Designing a minibinder for a DUF4268 domain-containing protein

The site on this DUF4268 domain-containing protein posed a mixed chemical problem. Hydrophobic side chains from helices and strands lay beside polar loops, charged residues and exposed backbone, so a binder had to cover nonpolar surface without stranding polar groups away from water.

Target sequence: MDIDFDEAVATWLVADGQTLIAPQYPLRIGEDPAAKGPVKWPDILAVRPRDKHIFLCEVTWDKNWKKFGDKIADYREHLDNTRANLNHWLGIGDKEWEISVWYFVPEHPHVAKIRSMRPDDELGLCVTALETITPWNYTWGFRG

Starting binder, 63 residues: DIEAEARRVFERLVAFQLEQYREARADPSGSSREVRRKRYYLRILLESIERGFFDDFLALIRQ

The two are predicted to dock like this:
């Protein structure tokens, strides 16, 4: 069975009735928000207006632990520019919206590993097991 | 105004997904699967409003 996990995560995100999504949204990280500068590509941009939260969603089963840490550090490095660009392109007038990275990964061994990678208080880190969002009969551990 | 910000975010995300769908349909080298995926993403975003997401959101920010 060949599951489209990006679709499954997107469907799961909107099911709470509180979360807006934009898969493949160009995340601009340039110093000038009005310009089309360099872009990053989170798997899904999710926005939850109720608590003013923006999520940079990553869906993966890769076991390259250095790559996960490097990606989180890279998002942290560009956080101020990312916030300014999102405020500009989404029409957000104030700076109070929080930004978090949200990993959707297999339960074992990924969840605990990634939770330990939180960079600081400025960039949030959320982790959800793919087994939580997929059918009961699917076994993630065998697929790696 | 927080209600206006939330509405702008929603409108801009819908505009983005609509453009993604239009680009996928216009691509002569594109696959029918990619067109179906873009249509699905647009549909589920719009359906969240029909299921009362927008009404609940407006009630919350008007408190």
């Amino acid at each position: 069975m060949d599951i489209d996990f990006d679709e499954a995560v997107a469907t799961w995100l909107v099911a709470d009735g509180q979360t807006l999504i934009a898969p493949q949204y160009p995340l601009r990280i340039g110093e000038d928000p009005a310009a089309k500068g360099p872009v990053k590509w989170p798997d899904i941009l999710a926005v939850r207006p109720r608590d003013k939260h923006i999520f940079l969603c990553e869906v993966t089963w890769d076991k390259n632990w250095k790559k996960f840490g490097d990606k989180i550090a890279d998002y942290r490095e560009h956080l101020d520019n990312t916030r300014a660009n999102l405020n500009h392109w989404l029409g957000i007038g104030d700076k109070e919206w929080e930004i978090s990275v949200w990993y959707f990964v297999p339960e074992h061994p990924h969840v605990a590993k990634i939770r330990s990678m939180r960079p600081d208080d400025e960039l949030g880190l959320c982790v959800t097991a793919l087994e939580t969002i997929t059918p009961w009969n699917y076994t993630w551990g065998f697929r790696g | 105004d927080i209600e206006a910000e939330a509405r702008r975010v929603f409108e801009r995300l819908v505009a983005f997904q609509l453009e993604q769908y239009r680009e996928a349909r216009a691509d002569p080298s594109g696959s029918s699967r990619e067109v179906r995926r873009k249509r699905y993403y647009l549909r589920i975003l719009l359906e969240s409003i029909e299921r009362g997401f927008f009404d609940d959101f407006l009630a919350l920010i008007r408190q």

All structures and effects on binding described here were computed, not measured. Each candidate was made from, and compared with, the baseline, meaning the best design up to that point.

The first candidate had tyrosine in place of Leu13 and isoleucine in place of Phe16, both in the binder's first helix. Predicted binding was greatly reduced. Leucine had rested against the target's Leu20 and Tyr25, and phenylalanine against its Ala22, Gln24, Tyr25 and Pro26. The candidate could not be placed reliably, leaving no contacts to explain the loss.

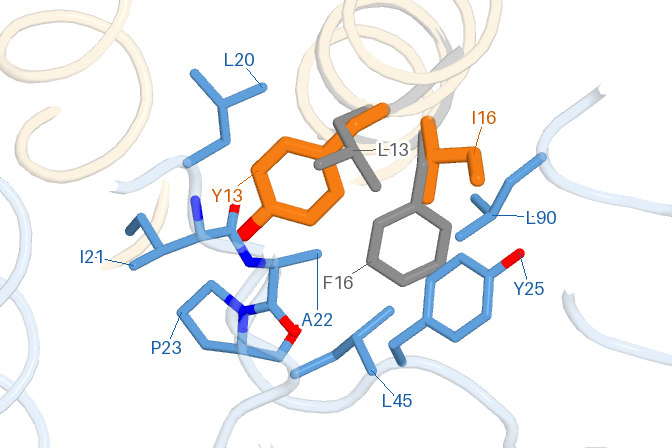
Tyrosine in place of Leu13 and isoleucine in place of Phe16, overlaid on the earlier pose, with old side chains gray, new ones orange and target residues, including Leu20 and Tyr25, blue. Only one of the repeated predictions is pictured each time, with dashes for its possible hydrogen bonds; only those that persist from model to model count as bonds in the text.

Tyrosine in place of both Phe16 and Gly52 improved predicted binding. Gly52, in the second helix, had made no lasting contact, whereas Tyr52 reached the target's Gln18, Leu20, Pro49 and Arg50. Tyr16 stayed against target Tyr25 and Pro26. The added surface at position 52 plausibly helped, but the binder also shifted, and neither mutation was tested alone. This became the baseline.

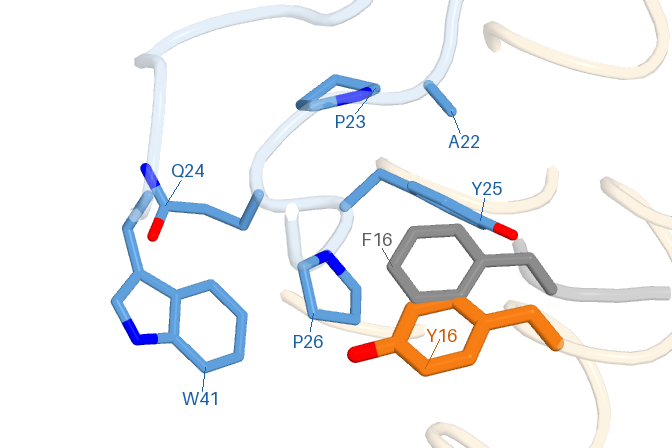
Tyrosine in place of Phe16, near target Gln24, Tyr25 and Pro26.

Leucine in place of Tyr16 gave a poorer predicted binder. It touched the same target residues, Tyr25 and Pro26, while binder Glu47 lost contact with target Val14. A flat aromatic side chain may fit those two rings better than a branched one.

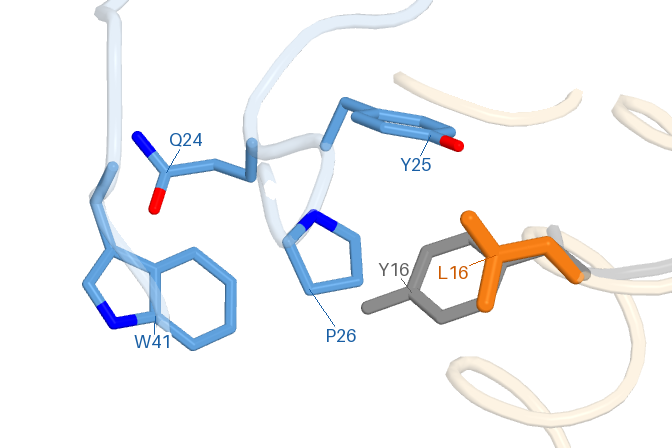
Leucine in place of Tyr16, beside target Tyr25 and Pro26.

With phenylalanine in place of Leu13, computed binding went down. The ring kept leucine's contacts with target Ala22, Tyr25 and Leu90 and added Leu20, Ile21, Leu45 and Val47. However, binder Glu5 and Arg12 lost their hydrogen bonds to the target backbone at Gly93 and His88. Although other hydrogen bonds formed, accommodating the ring may have cost more than it returned.

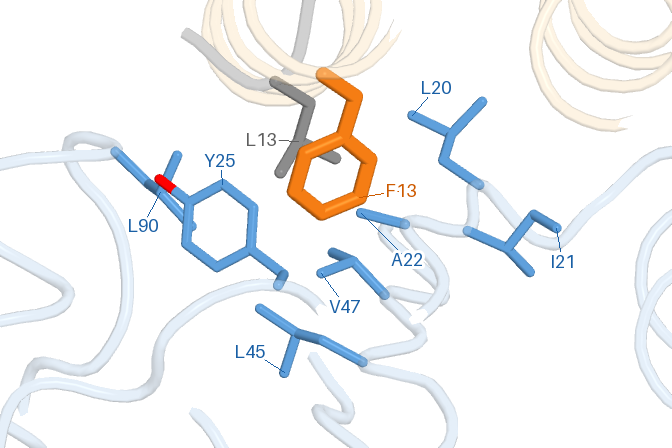
Phenylalanine in place of Leu13, among target Leu20, Tyr25, Val47 and Leu90.

Tryptophan in place of Ile2, together with histidine in place of Tyr52, was disfavored by the calculation. Trp2 kept target Pro49 but exchanged Lys52 for Arg50. His52 hydrogen-bonded to the backbone of target Gly17 and gave up tyrosine's broader packing. Either change could have been responsible.

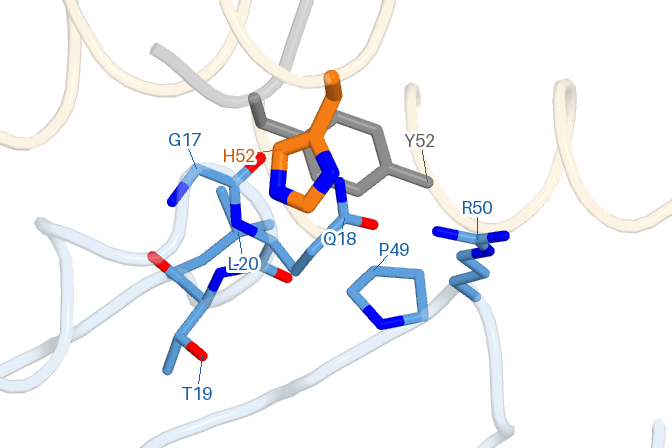
Histidine in place of Tyr52, with target Gly17, Gln18, Leu20 and Pro49.

Arginine in place of Glu5 reduced predicted binding. Glutamate, though close to the target's negative Glu96, had lain against its Trp97 and hydrogen-bonded to its Gly93 backbone. Arginine lost both contacts and brought a positive charge near target Lys52, probably trading one repulsion for another.

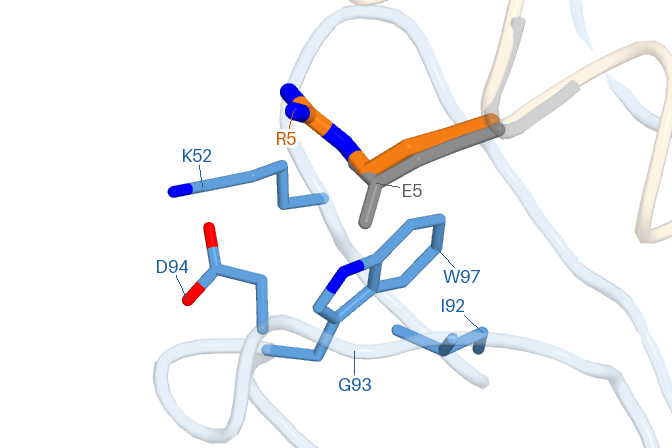
Arginine in place of Glu5, near target Lys52, Gly93 and Trp97.

Tryptophan in place of Val9 made a far poorer predicted binder. Valine had fitted against the target's Leu20 and Val47, and no trustworthy arrangement emerged with tryptophan. The indole was presumably too bulky for that space.

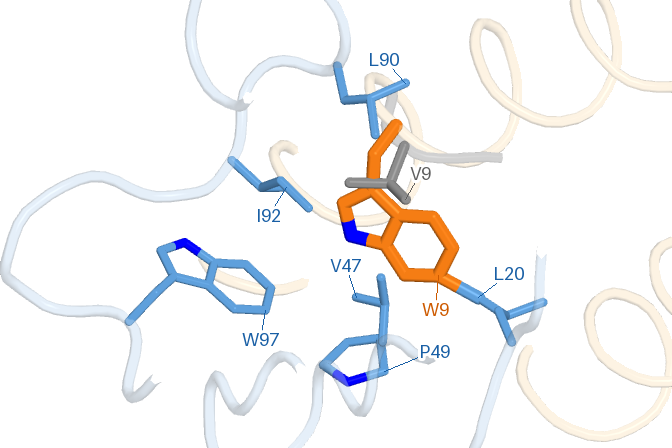
Tryptophan in place of Val9, with target Leu20, Val47 and Ile92.

With methionine in place of Glu5 and valine in place of Glu47, computed binding went down sharply. Met5 lay against target Ile92 and Trp97 but lacked the hydrogen bond to Gly93, and binder Val47 no longer reached target Val14. Valine also suits helices less well than glutamate, though these possible costs could not be separated.

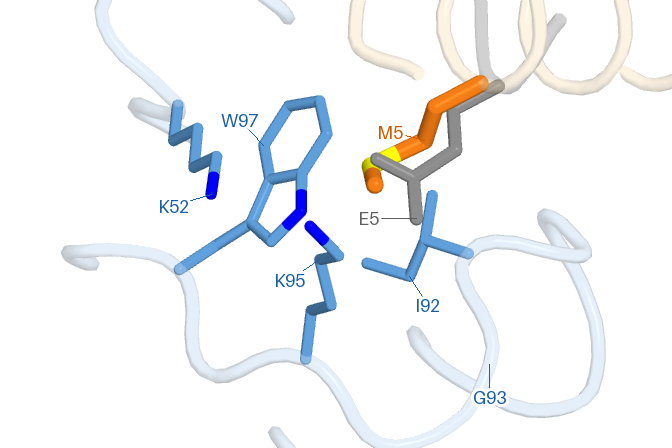
Methionine in place of Glu5, beside target Ile92, Gly93 and Trp97.

The calculation strongly disfavored glutamate in place of Ser48. This second-helix serine had sat against target Val14 and Leu20 and hydrogen-bonded to the Ile21 backbone. Glutamate bonded instead to the target's loop backbone from Gly17 to Thr19, near its negative Asp16. Repulsion and the lost strand bond probably outweighed the new bonds.

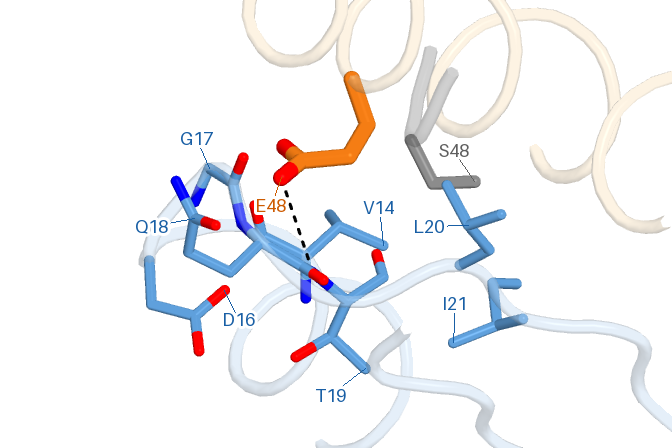
Glutamate in place of Ser48, near target Val14, Asp16, Gly17 and Ile21.

Threonine in place of Ile44, with glutamate in place of Asp56, greatly reduced predicted binding. Isoleucine had covered the target's Val14, Ile21 and Pro23, of which the smaller, more polar threonine kept only Ile21. Glu56 retained the charge of aspartate but not its salt bridge to target Arg50. Both losses may have mattered.

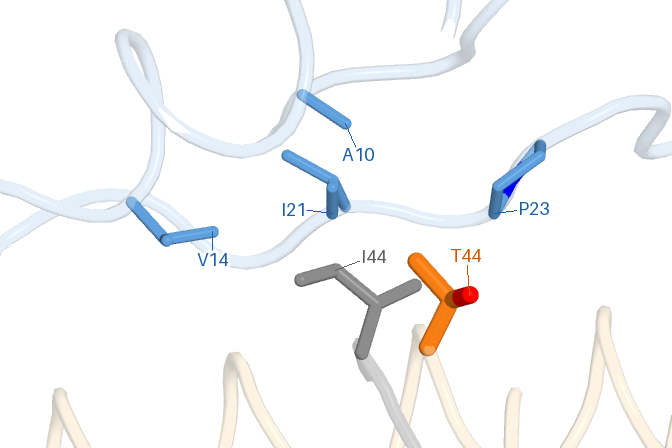
Threonine in place of Ile44, facing target Val14, Ile21 and Pro23.

Computed binding went up with threonine in place of the binder's Leu45. Leucine had only grazed target Ile21, whereas threonine hydrogen-bonded to that residue's backbone. A short hydroxyl side chain apparently suited this stretch of strand better than a loosely held hydrocarbon. Thr45 joined Tyr16 and Tyr52 in the baseline.

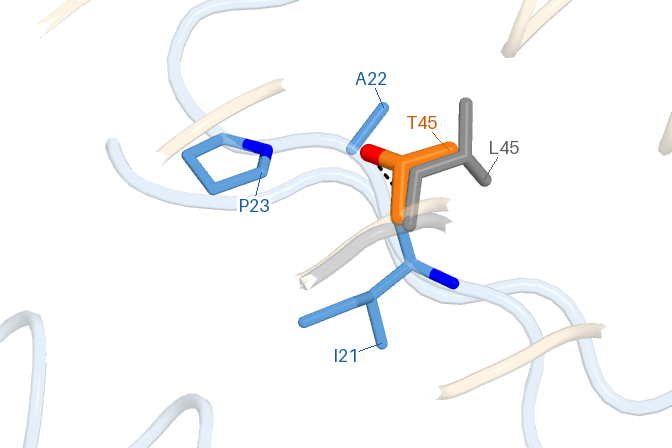
Threonine in place of binder Leu45, alongside target Ile21, Ala22 and Pro23.

A candidate with glutamine in place of Glu3 and tyrosine in place of Ser48 was a much poorer predicted binder. Position 3 had no persistent target contact in either form. Tyr48 leaned on target Val14 and Ala15, the hydrogen bond to Ile21 disappeared, and the binder moved. The ring probably could not fit where serine had been, although it was not tested alone.

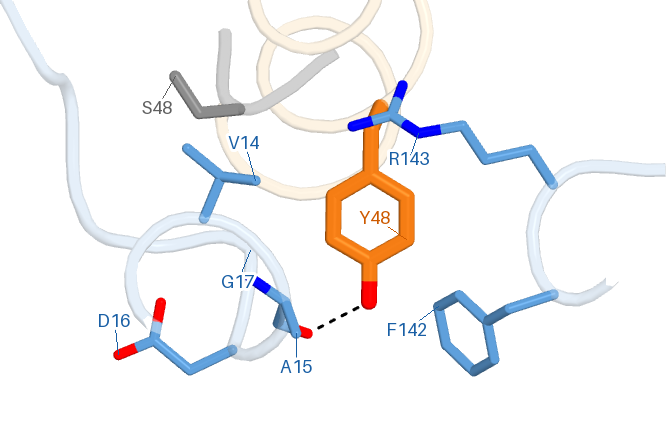
Tyrosine in place of Ser48, with the old binder overlaid on the new pose, near target Val14 and Ala15.

Glutamate in place of Arg8 and proline in place of Val9 reduced predicted binding. Glu8 still touched target Gly91 but lost arginine's hydrogen bond to its backbone. Pro9 met target Ile92 instead of Leu20 and Val47. Binder Ile2 and Glu5 also lost contacts, consistent with proline disturbing the first helix.

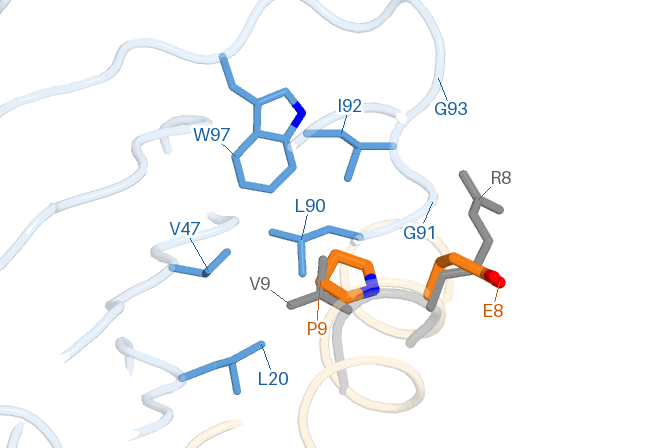
Glutamate in place of Arg8 and proline in place of Val9, near target Leu20, Val47, Gly91 and Ile92.

Glutamine in place of Glu5, combined with phenylalanine in place of Leu13, was favored by the calculation. The uncharged Gln5 stayed against target Ile92 and Trp97, its backbone partner changing from Gly93 to Gly91. Phe13 kept target Leu20, Ala22 and Tyr25 and added Ile21, Leu45 and Val47. Binder Arg8 replaced Arg12 in bonding to the backbone of target His88. Phenylalanine alone had been disfavored earlier, so its value may have depended on Gln5 or Thr45, or glutamine may have supplied the gain. Both mutations entered the baseline.

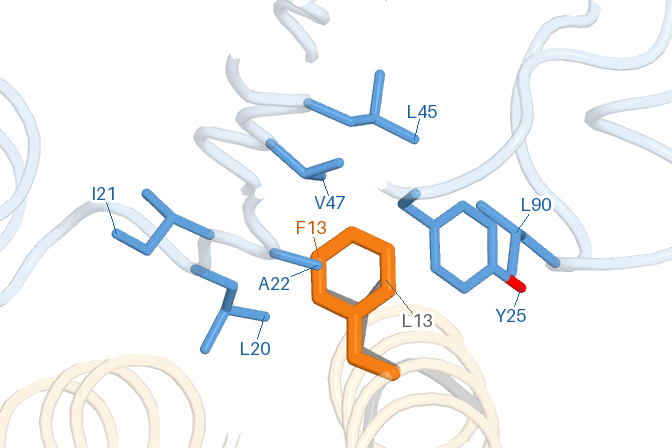
Phenylalanine in place of Leu13, among target Leu20, Ile21, Tyr25, Leu45 and Val47.

Tryptophan in place of Tyr40 and glutamate in place of Tyr41 left predicted binding essentially unchanged. Trp40 extended from target Glu7 to Ala10 and Pro23, while Glu41 kept tyrosine's contacts with target Pro23 and Gln24. The wider coverage brought no net benefit, and the pair was not kept.

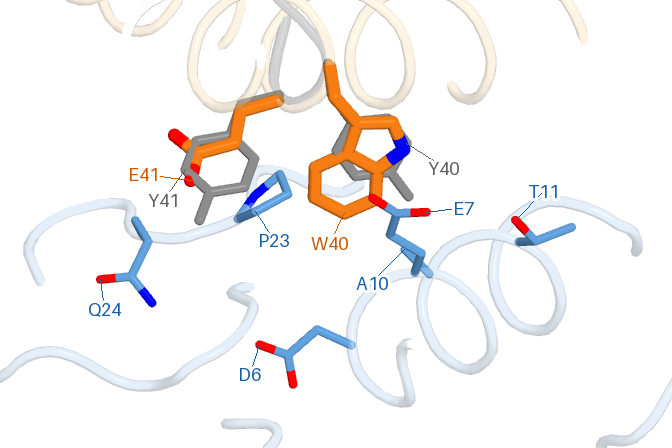
Tryptophan in place of Tyr40 and glutamate in place of Tyr41, near target Glu7, Ala10, Pro23 and Gln24.

Histidine in place of Gln17 was neither clearly favored nor disfavored by the calculation. It preserved the hydrogen bond to the backbone of target Pro23, perhaps the main job of this position, and also touched Ala22. The baseline retained glutamine.

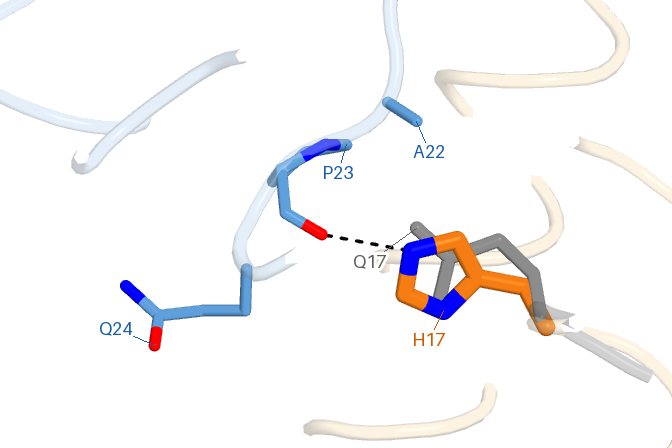
Histidine in place of Gln17, beside target Ala22 and Pro23.

Computed binding stayed about level with leucine in place of Ile2. Both isomers lay against the target's Pro49, Lys52 and Trp97, suggesting that branching mattered little there. Isoleucine remained.

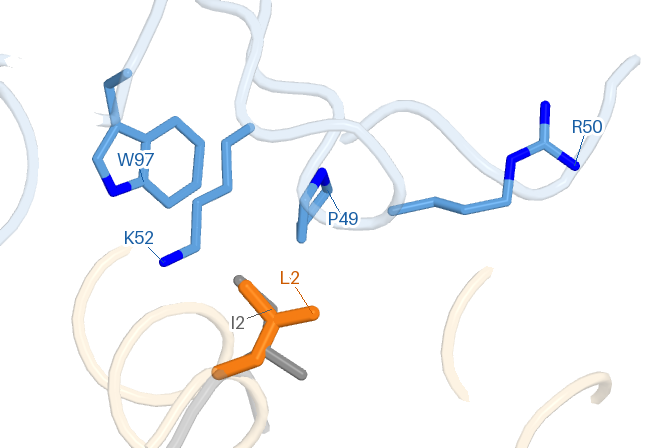
Leucine in place of Ile2, with target Pro49, Lys52 and Trp97.

Alanine in place of Tyr41 and proline in place of Arg51 gave a poorer predicted binder. Ala41 kept target Pro23 but lost Gln24, and Pro51 touched target Gly17 rather than Val14. The binder's neighboring Tyr52 also came away from target Leu20. Lost packing, helix strain from proline, or both could explain the result.

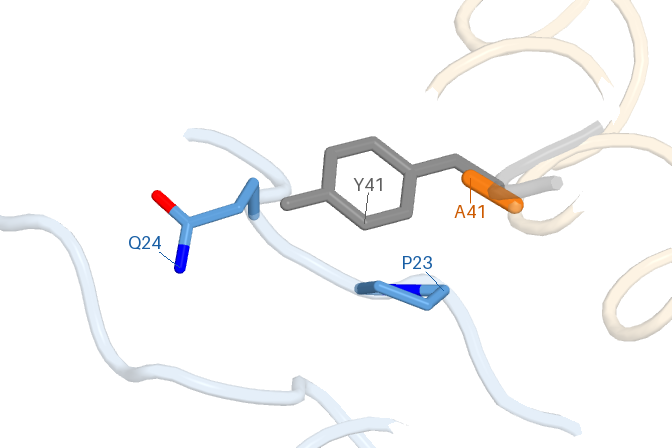
Alanine in place of Tyr41, facing target Pro23 and Gln24.

The best design overall carried glutamine in place of Glu5, phenylalanine in place of Leu13, threonine in place of Leu45, and tyrosine in place of both Phe16 and Gly52. It was a far better predicted binder than the start, with a confidently modelled interface.

Final sequence: DIEAQARRVFERFVAYQLEQYREARADPSGSSREVRRKRYYLRITLESIERYFFDDFLALIRQ

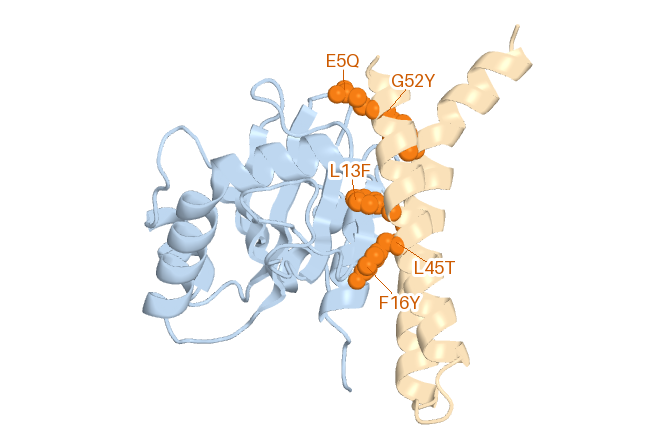
The final complex, with the target pale blue, the binder pale orange and the side chains that differ from the start as orange spheres.

Taken together, the predictions favored hydrophobic packing around the target's Leu20 and Val47, bordered by hydrogen bonds to its backbone. On the binder's first helix, that meant a compact Val9, an aromatic residue at 16 against target Tyr25 and Pro26, and Phe13 when accompanied by Gln5 and Thr45. Binder Gln5, Arg8, Arg12 and Gln17 supplied the backbone bonds. On the second helix, the favored arrangement had hydrophobic Ile44, the small hydroxyl side chains of Thr45 and Ser48 at the backbone of target Ile21, and Tyr52 spanning target Leu20 and Pro49.

The calculation tolerated leucine at binder position 2, histidine at 17, and tryptophan at 40 paired with glutamate at 41. It argued against great bulk at 9, large or acidic side chains at 48, arginine at 5 and leucine at 16. Candidates that put proline into either helix were also disfavored, although each carried a second mutation.